This is a walk through the redesign of one nanobody, a small single-domain antibody, against a PqqD family protein from Vallitalea. The stretch of target used here may be one domain of a longer protein. Residues in both chains are counted straight along the sequences shown, not by an antibody numbering scheme.

Target sequence: MLITRKMGVIDRFEPEEEEYLLYDSNKNRIKILNKTGAYIWSLIPDNEFINVDDITNELNKKFDTQVGNEKIKEDAKLFVSDLIKGEVVVAREE

Starting nanobody: QVQLQESGGGLVQAGGSLRLSCAASERSLSIDAMGWFRQGPGKEREFAAAIRWDDDSTYYADSVKGRFTISRDNDKNTVYLQMNSLKPDDTAVYYCAASSGWFKPDISNPDDVRYWGQGTQVTVSS

Folding the sequences together gives this model.
């Protein structure tokens, strides 16, 4: 599965909280990504598609000592699914 | 898959106290906050209290502020709800809830809850 940021989503990083504010101008909605969500969001480009497996690999590097590899893989799939449901990314087949 | 297990419900007289516990079966990046909702007879499920996993910030519904205290034990993936000065209106099924780990959830909105417990009955007699 390949993903990219949805067109029309504007972001702003809040350094002290390590959070992103996401604004979808098409829906006039604001969502706040917490520290974990902000990290995942930072891996997703707006000008090309990336493979979800690359996101899983980066999460393993960051969180492996806190959570086991198989659980991180499950969590990455959930996060990507939630981003698609939240209409902040779009997906296509490889 | 995260499972939530509540305990500590029961029957208590008005003015009494109870302590609810909820254990998460595993640590997961999918959880940002844990807490409690409650559903009284003939009522909709309503927010009671929550705690964020990363900074221990606590949140309470106005109806329970000053009487209920939420806390957690990081070593056991467990949250606790200390309920003091209980009133008959506190009678409800109390549901443990765990919210999304990537969006900052509206912790008072049940639509942001990812995992629900099965509920524990609290009954406060007059």
């Amino acid at each position: 599965m390949l993903i990219t940021r949805k067109m029309g989503v504007i972001d702003r990083f809040e350094p002290e909280e390590e959070e992103y504010l996401l604004y979808d101008s098409n829906k006039n909605r604001i969502k706040i990504l917490n520290k974990t969500g902000a990290y995942i969001w930072s891996l997703i480009p707006d000008n090309e598609f990336i493979n979800v497996d690359d996101i899983t690999n980066e999460l393993n590097k960051k969180f492996d000592t806190q959570v086991g590899n198989e659980k991180i893989k499950e969590d990455a799939k959930l996060f990507v699914s939630d981003l698609i449901k939240g209409e902040v990314v779009v997906a296509r087949e490889e | 898959q995260v499972q939530l297990q509540e305990s500590g419900g029961g029957l208590v007289q008005a003015g009494g106290s109870l302590r609810l516990s909820c254990a998460a079966s595993e640590r997961s990046l999918s959880i940002d906050a844990m807490g409690w909702f409650r559903q009284g007879p003939g009522k909709e499920r309503e927010f009671a209290a929550a705690i964020r996993w990363d900074d221990d910030s606590t949140y309470y519904a106005d109806s329970v502020k000053g009487r209920f205290t939420i806390s957690r034990d990081n070593d056991k993936n467990t949250v606790y709800l200390q309920m003091n000065s209980l009133k008959p209106d506190d009678t409800a099924v109390y549901y443990c809830a765990a919210s999304s780990g990537w969006f900052k959830p509206d912790i008072s909105n049940p639509d942001d809850v990812r995992y629900w417990g099965q509920g524990t009955q609290v009954t406060v007699s007059s």

The starting design sits on the target with two of its loops. The first loop lies over a helical region. There, Glu26 forms a salt bridge with the target's Lys71, Ser28 hydrogen-bonds to Asp75, and Leu29 packs against Phe63, Val67 and Asp75, with its backbone also hydrogen-bonding to Asp75. At the end of this loop, Asp32 hydrogen-bonds to the target's Asn34.

The long third loop runs along the target stretch from Lys31 to Asn34. Trp102 and Lys104 make backbone-to-backbone hydrogen bonds with Asn34 and Ile32, and the backbone of Gly101 also reaches Asn34. Trp102 packs on Phe79 and Asp82 and hydrogen-bonds to Asp82, Phe103 covers Lys31 and Leu33, Lys104 pairs with Glu19, and Arg114 forms a salt bridge with Asp82.

Every structure and every effect on binding described here is computed by a prediction model, not measured, and is best read as a reasonable guess. Each step tries one or more changes on the current lead, which at the outset is the starting design.

Step 1 makes three changes in the first loop: E26D, L29Y and D32A. E26D/L29Y/D32A vs. the current lead: predicted to be weaker. The lead has a salt bridge to Lys71 from Glu26, packing on Phe63 and Val67 from Leu29, and a hydrogen bond to Asn34 from Asp32. The model finds no reliable placement for the variant, so its new contacts can't be read. Alanine at 32 certainly can't make a side-chain hydrogen bond, which may be part of the loss, but the three changes can't be separated. The lead stays as it was.

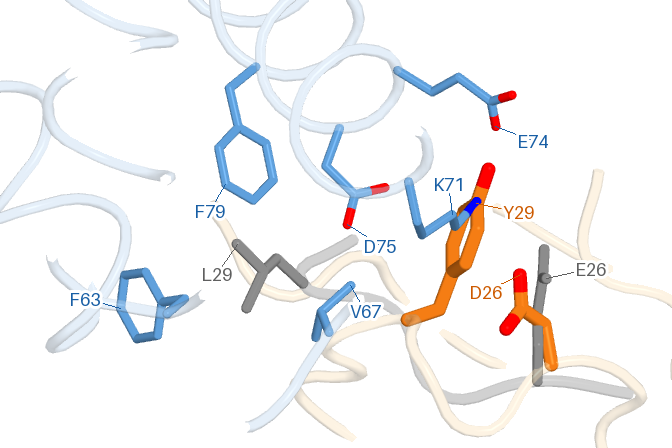
E26D and L29Y near the target's Phe63, Val67, Lys71 and Asp75, with the old side chains in gray, the new ones in orange and the target in blue, the variant being laid onto the earlier design's pose. In every panel, a dashed line is a polar contact in that particular model; some don't hold up in repeat predictions, and the text doesn't count them.

Step 2 is a single change near the end of the third loop, R114A. The R114A variant shows poorer predicted binding. Arg114 carries a positive charge that pairs with the target's Asp82. Alanine offers neither a charge nor much surface, which probably explains the drop, although the variant's own pose is too uncertain to inspect. Arg114 is kept.

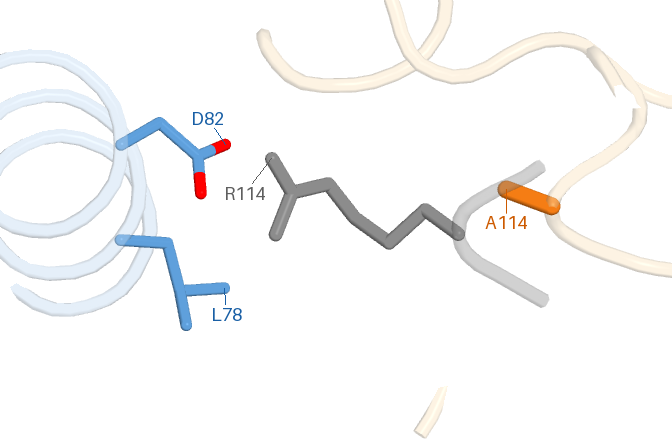
R114A beside the target's Leu78 and Asp82.

Step 3 combines S28D and L29S in the first loop with W102Y in the third. S28D/L29S/W102Y is predicted to weaken binding to the target. In the lead, Ser28 hydrogen-bonds to Asp75, Leu29 fills a greasy spot by Phe63 and Val67, and Trp102 packs on Phe79 and Asp82. One likely problem is that Asp28 would put a negative charge near the target's own Asp75. With no dependable pose and three changes at once, the blame can't be divided. Nothing is carried forward.

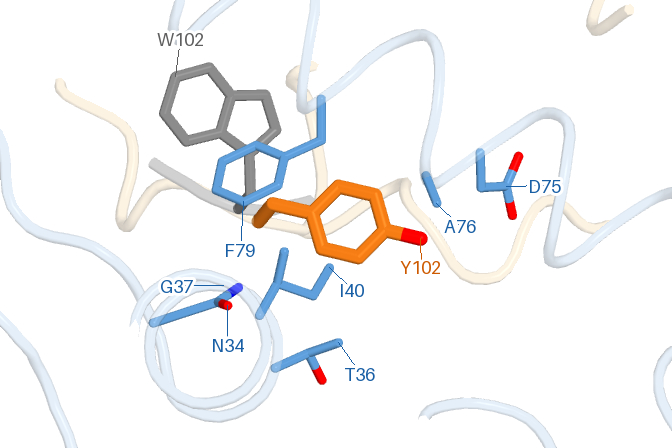
W102Y with the target's Asn34, Gly37, Ile40 and Phe79 around it.

Step 4 tries S28R and L29K in the first loop, with S100N in the third. Binding to the target is what is assessed for S28R/L29K/S100N, and the variant is predicted to bind less strongly than the current lead. Ser28 and Leu29 do the work described above, while Ser100 only grazes Asp82. Lysine in place of Leu29 would bring a charge to a largely greasy patch, a plausible cost even with acidic residues nearby. The variant's pose is unresolved, so this remains a guess about a joint effect. The lead is unchanged.

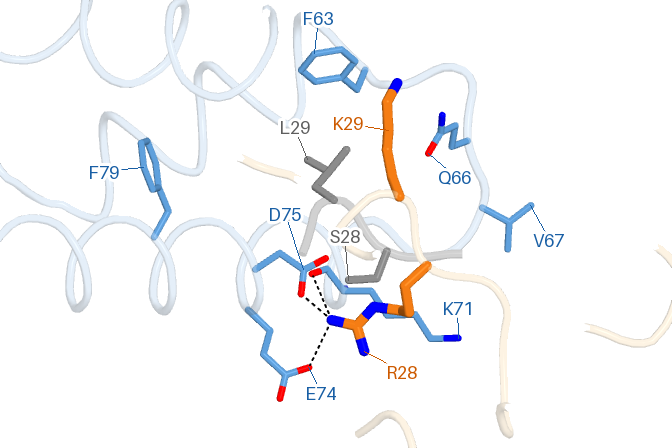
S28R and L29K near the target's Phe63, Val67, Lys71 and Asp75.

Step 5 makes R27Y in the first loop and G101Y and R114N in the third. R27Y/G101Y/R114N vs. the current lead: predicted to be much weaker. Arg27 has only light contact with Gln66, Val67 and Lys71, but the backbone of Gly101 hydrogen-bonds to Asn34, and Arg114 holds its salt bridge with Asp82. Asparagine can't replace that charge, and a bulky tyrosine where glycine has no side chain may disturb the loop. No trustworthy pose is available to show which change matters most. All three are dropped.

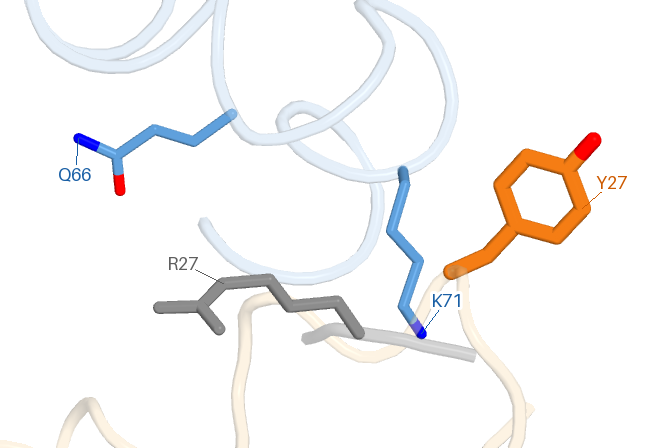
R27Y beside the target's Gln66 and Lys71, with the variant laid onto the earlier design's pose.

Step 6 is F103I, in the middle of the third loop. The F103I variant shows essentially unchanged predicted binding. Phe103 packs on Lys31 and Leu33, whereas Ile103 makes only slight contact with Ile32 and Leu33. Next door, Trp102 gains packing on Thr36 and Gly37 but loses its hydrogen bond to Asp82. These gains and losses may roughly cancel, with isoleucine still greasy enough for the spot. Phe103 stays in the lead.

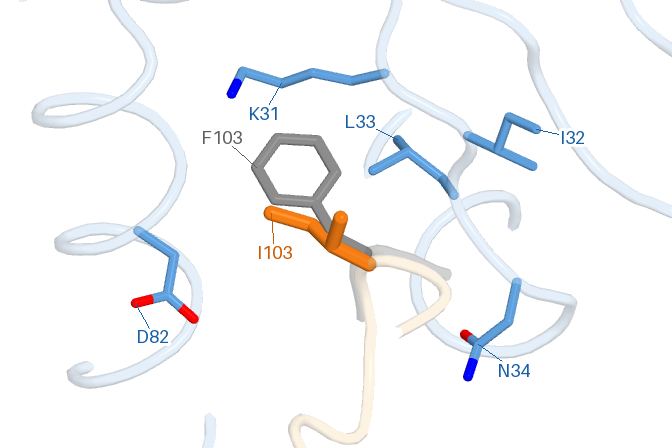
F103I near the target's Lys31, Ile32 and Leu33.

Step 7 returns to the first loop with S28Y alone. S28Y is predicted to weaken binding to the target. Serine is small and hydrogen-bonds to Asp75. Tyrosine also has a hydroxyl, but it is far larger, so crowding is a reasonable suspicion. The model gives no firm placement to confirm it. Ser28 is retained.

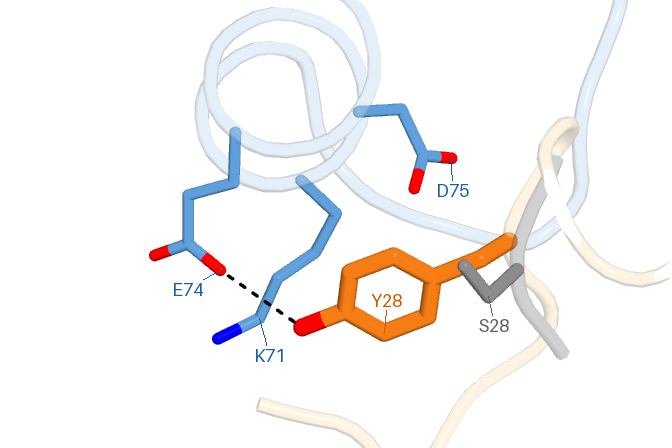
S28Y beside the target's Lys71, Glu74 and Asp75.

Step 8 puts a different side chain at the same place, S28N. Again it is binding to the target that is assessed, and the S28N variant is predicted to bind less strongly than the current lead. Asparagine is uncharged and can hydrogen-bond, so polarity alone doesn't seem to satisfy this position. Its larger size may be enough to upset the fit with Asp75, though the uncertain pose leaves that open. Serine remains.

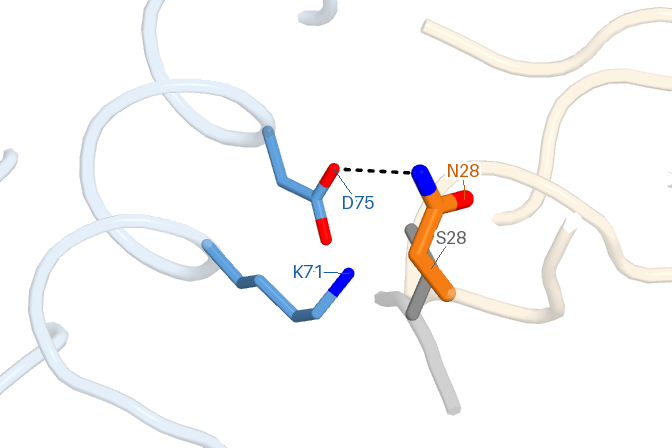
S28N beside the target's Lys71 and Asp75.

Step 9 pairs two changes in the third loop, W102V and D112E. W102V/D112E vs. the current lead: predicted to be far stronger. Val102 keeps the backbone pairing with Asn34 and the packing on Phe79 and Asp82, and it adds packing on Leu33, Gly37 and Leu83. Its backbone now hydrogen-bonds to Asp82, replacing the tryptophan side chain's bond. A compact, greasy valine probably suits this pocket better than a large tryptophan. Residue 112 has no steady target contact before or after, which points toward position 102, but the two changes weren't tested apart. Elsewhere, Ser30 now packs on Phe79, Asp54 on Lys35 and Phe103 on Gly86. Both changes enter the new lead.

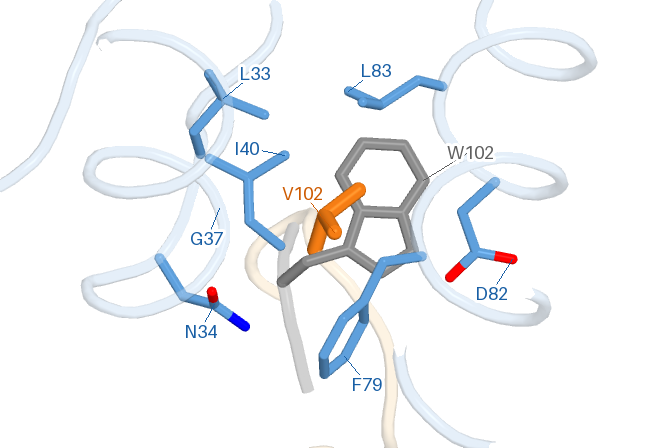
W102V among the target's Leu33, Gly37, Phe79, Asp82 and Leu83.

Step 10 changes two first-loop residues, E26P and S30N. The E26P/S30N variant shows about the same predicted binding as the lead. Pro26 still packs on Lys71 but can't form glutamate's salt bridge, and Asn30 keeps serine's packing on Phe79. Some third-loop contacts also fall away, including the backbone hydrogen bond from Val102 to Asp82. The salt bridge to Lys71 may therefore add little, unless S30N is making up for its loss. The lead keeps Glu26 and Ser30.

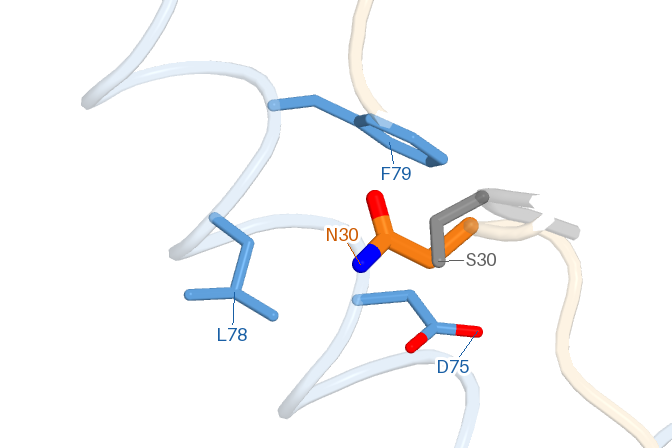
S30N beside the target's Asp75, Leu78 and Phe79.

Step 11 is S100A, just ahead of the residues that pair with Asn34. S100A is predicted to strengthen binding to the target. Ser100 lightly touches Leu78 and Asp82, and Ala100 touches only Asp82, again lightly. Nearby, Ser30 gains packing on Leu78. These contacts are too slight to explain the improvement well. S100A joins the lead.

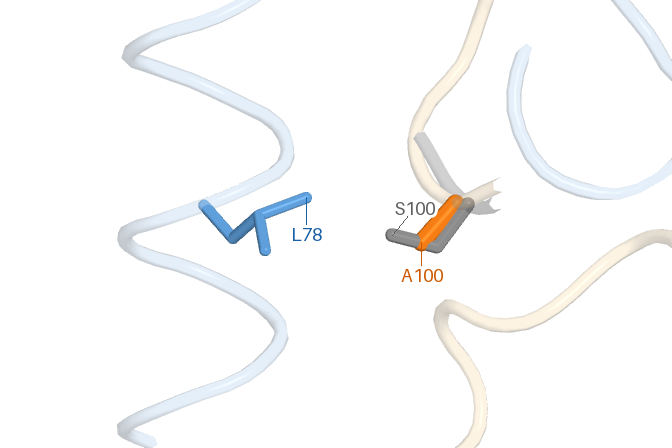
S100A beside the target's Leu78.

Step 12 is D32N, at the end of the first loop. Binding to the target is the thing assessed, and the D32N variant is predicted to bind less strongly than the current lead. In this lead's pose both Asp32 and Asn32 only brush Asn34, so the direct contact hardly changes. The swap does remove a negative charge, and the salt bridges from Glu26 to Lys71 and from Arg114 to Asp82 disappear along with it. Their loss may account for the drop better than anything at position 32 itself. Asp32 is kept.

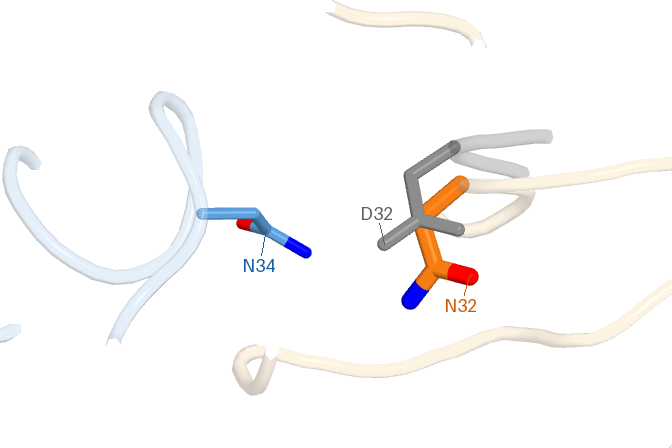
D32N beside the target's Asn34.

Step 13 is S30A, also in the first loop. S30A vs. the current lead: predicted to be equivalent. Serine and alanine both pack on Leu78 and Phe79, and the only loss is Arg27's packing on Val67. The serine hydroxyl apparently contributes little here, since the small side chain does its packing without it. Ser30 stays.

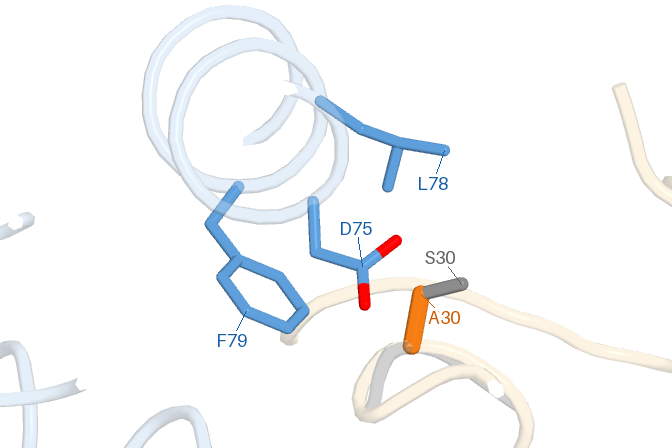
S30A beside the target's Asp75, Leu78 and Phe79.

Step 14 is S28E, in the first loop. The S28E variant shows poorer predicted binding. Glu28 gives up serine's hydrogen bond to Asp75 and instead forms a salt bridge with Lys71, where Glu26 already sits. It also brings its negative charge close to Asp75, and that repulsion probably outweighs the new salt bridge. Ser28 stays.

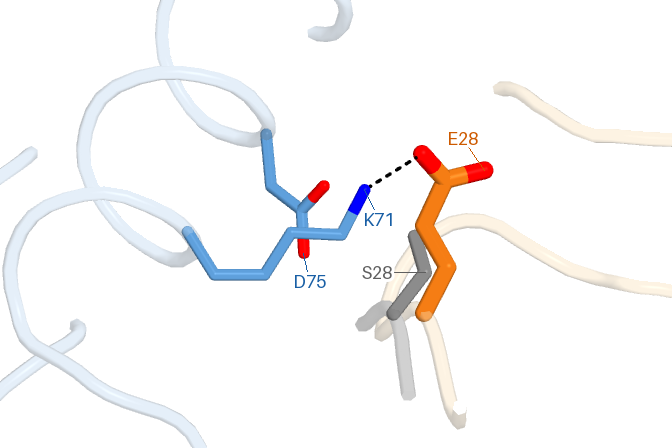
S28E between the target's Lys71 and Asp75.

Step 15 combines W53S in the second loop with P105A and R114Y in the third. W53S/P105A/R114Y is predicted to strengthen binding to the target. Positions 53 and 105 have no steady target contact before or after. Arg114 packs on Leu78 and bridges to Asp82, whereas Tyr114 keeps the packing and gives up the charge. Tyrosine's aromatic surface may suit Leu78 well enough to offset that, but the gain belongs to the three changes together. Phe103 also picks up Val88, and Lys104 packs on Asn34. All three changes go into the new lead.

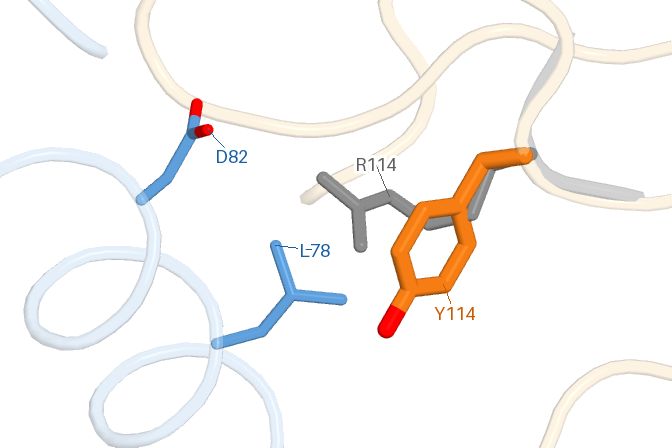
R114Y beside the target's Leu78 and Asp82.

Step 16 makes R27K and D32S in the first loop. Assessed for binding to the target, the R27K/D32S variant is predicted to bind less strongly than the current lead. Arg27's side chain hydrogen-bonds to the backbone of Gln66 and packs on Val67, while Lys27 makes only light contact there. Asp32 hydrogen-bonds to Asn34, and the shorter Ser32 just grazes it. Loss of those two hydrogen bonds is a likely cause, with no way to weigh one against the other. Neither change is kept.

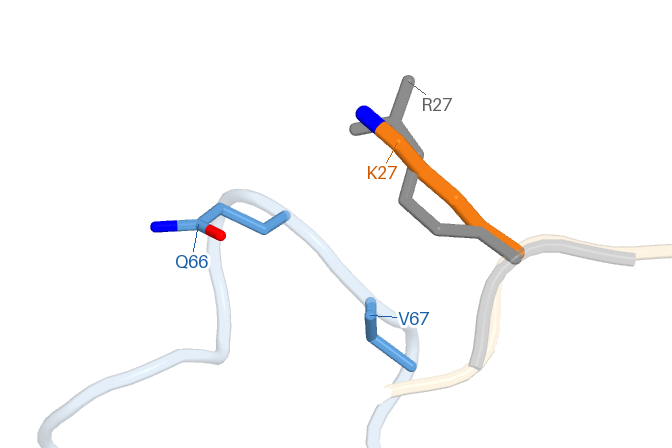
R27K beside the target's Gln66 and Val67.

The overall best is therefore the lead from step 15, which carries W53S, S100A, W102V, P105A, D112E and R114Y and is predicted to bind far more strongly than the starting design.

Final nanobody: QVQLQESGGGLVQAGGSLRLSCAASERSLSIDAMGWFRQGPGKEREFAAAIRSDDDSTYYADSVKGRFTISRDNDKNTVYLQMNSLKPDDTAVYYCAASAGVFKADISNPDEVYYWGQGTQVTVSS

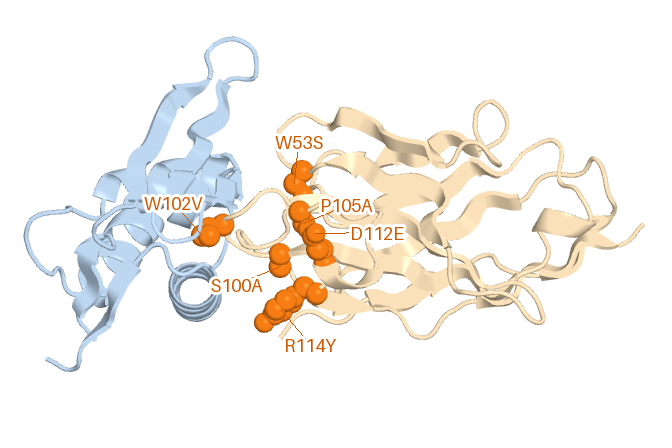
The whole final complex, with the target in pale blue, the binder in pale orange and the side chains that differ from the start shown as orange spheres.

Taken together, the predictions favor a binder that covers the target's helical face with its first loop and pairs with the Ile32 to Asn34 stretch through its third. In the first loop, position 28 is the clearest case. It wants a small serine beside Asp75, since asparagine, tyrosine and glutamate each did worse alone, and aspartate and arginine did worse in combinations. Leucine at 29 suits the greasy patch of Phe63, Val67 and Phe79; tyrosine, serine and lysine there all came in weaker variants, though never alone. Aspartate is favored at 32, next to Asn34, and arginine probably at 27, by Gln66 and Val67. Position 30 mainly needs something small that packs on Leu78 and Phe79. The salt bridge from residue 26 to Lys71 looks useful but perhaps not essential.

In the third loop, a compact, greasy residue such as valine looks best at 102, among Leu33, Gly37, Phe79 and Leu83, with its backbone pairing to Asn34 intact. Alanine is favored at 100. Position 103 wants a greasy side chain and appears to accept either phenylalanine or isoleucine. Lysine at 104 matches Glu19, though no alternative was tried. At 114, a side chain with reach seems to matter: arginine can pair with Asp82 and tyrosine can pack on Leu78, while alanine does neither.

The main things to avoid are extra negative charge near Asp75, bulk at position 28, and trimming away the side chains that reach Asn34, Gln66 or Leu78. Replacing Gly101 also looks risky, though that rests on one combined variant.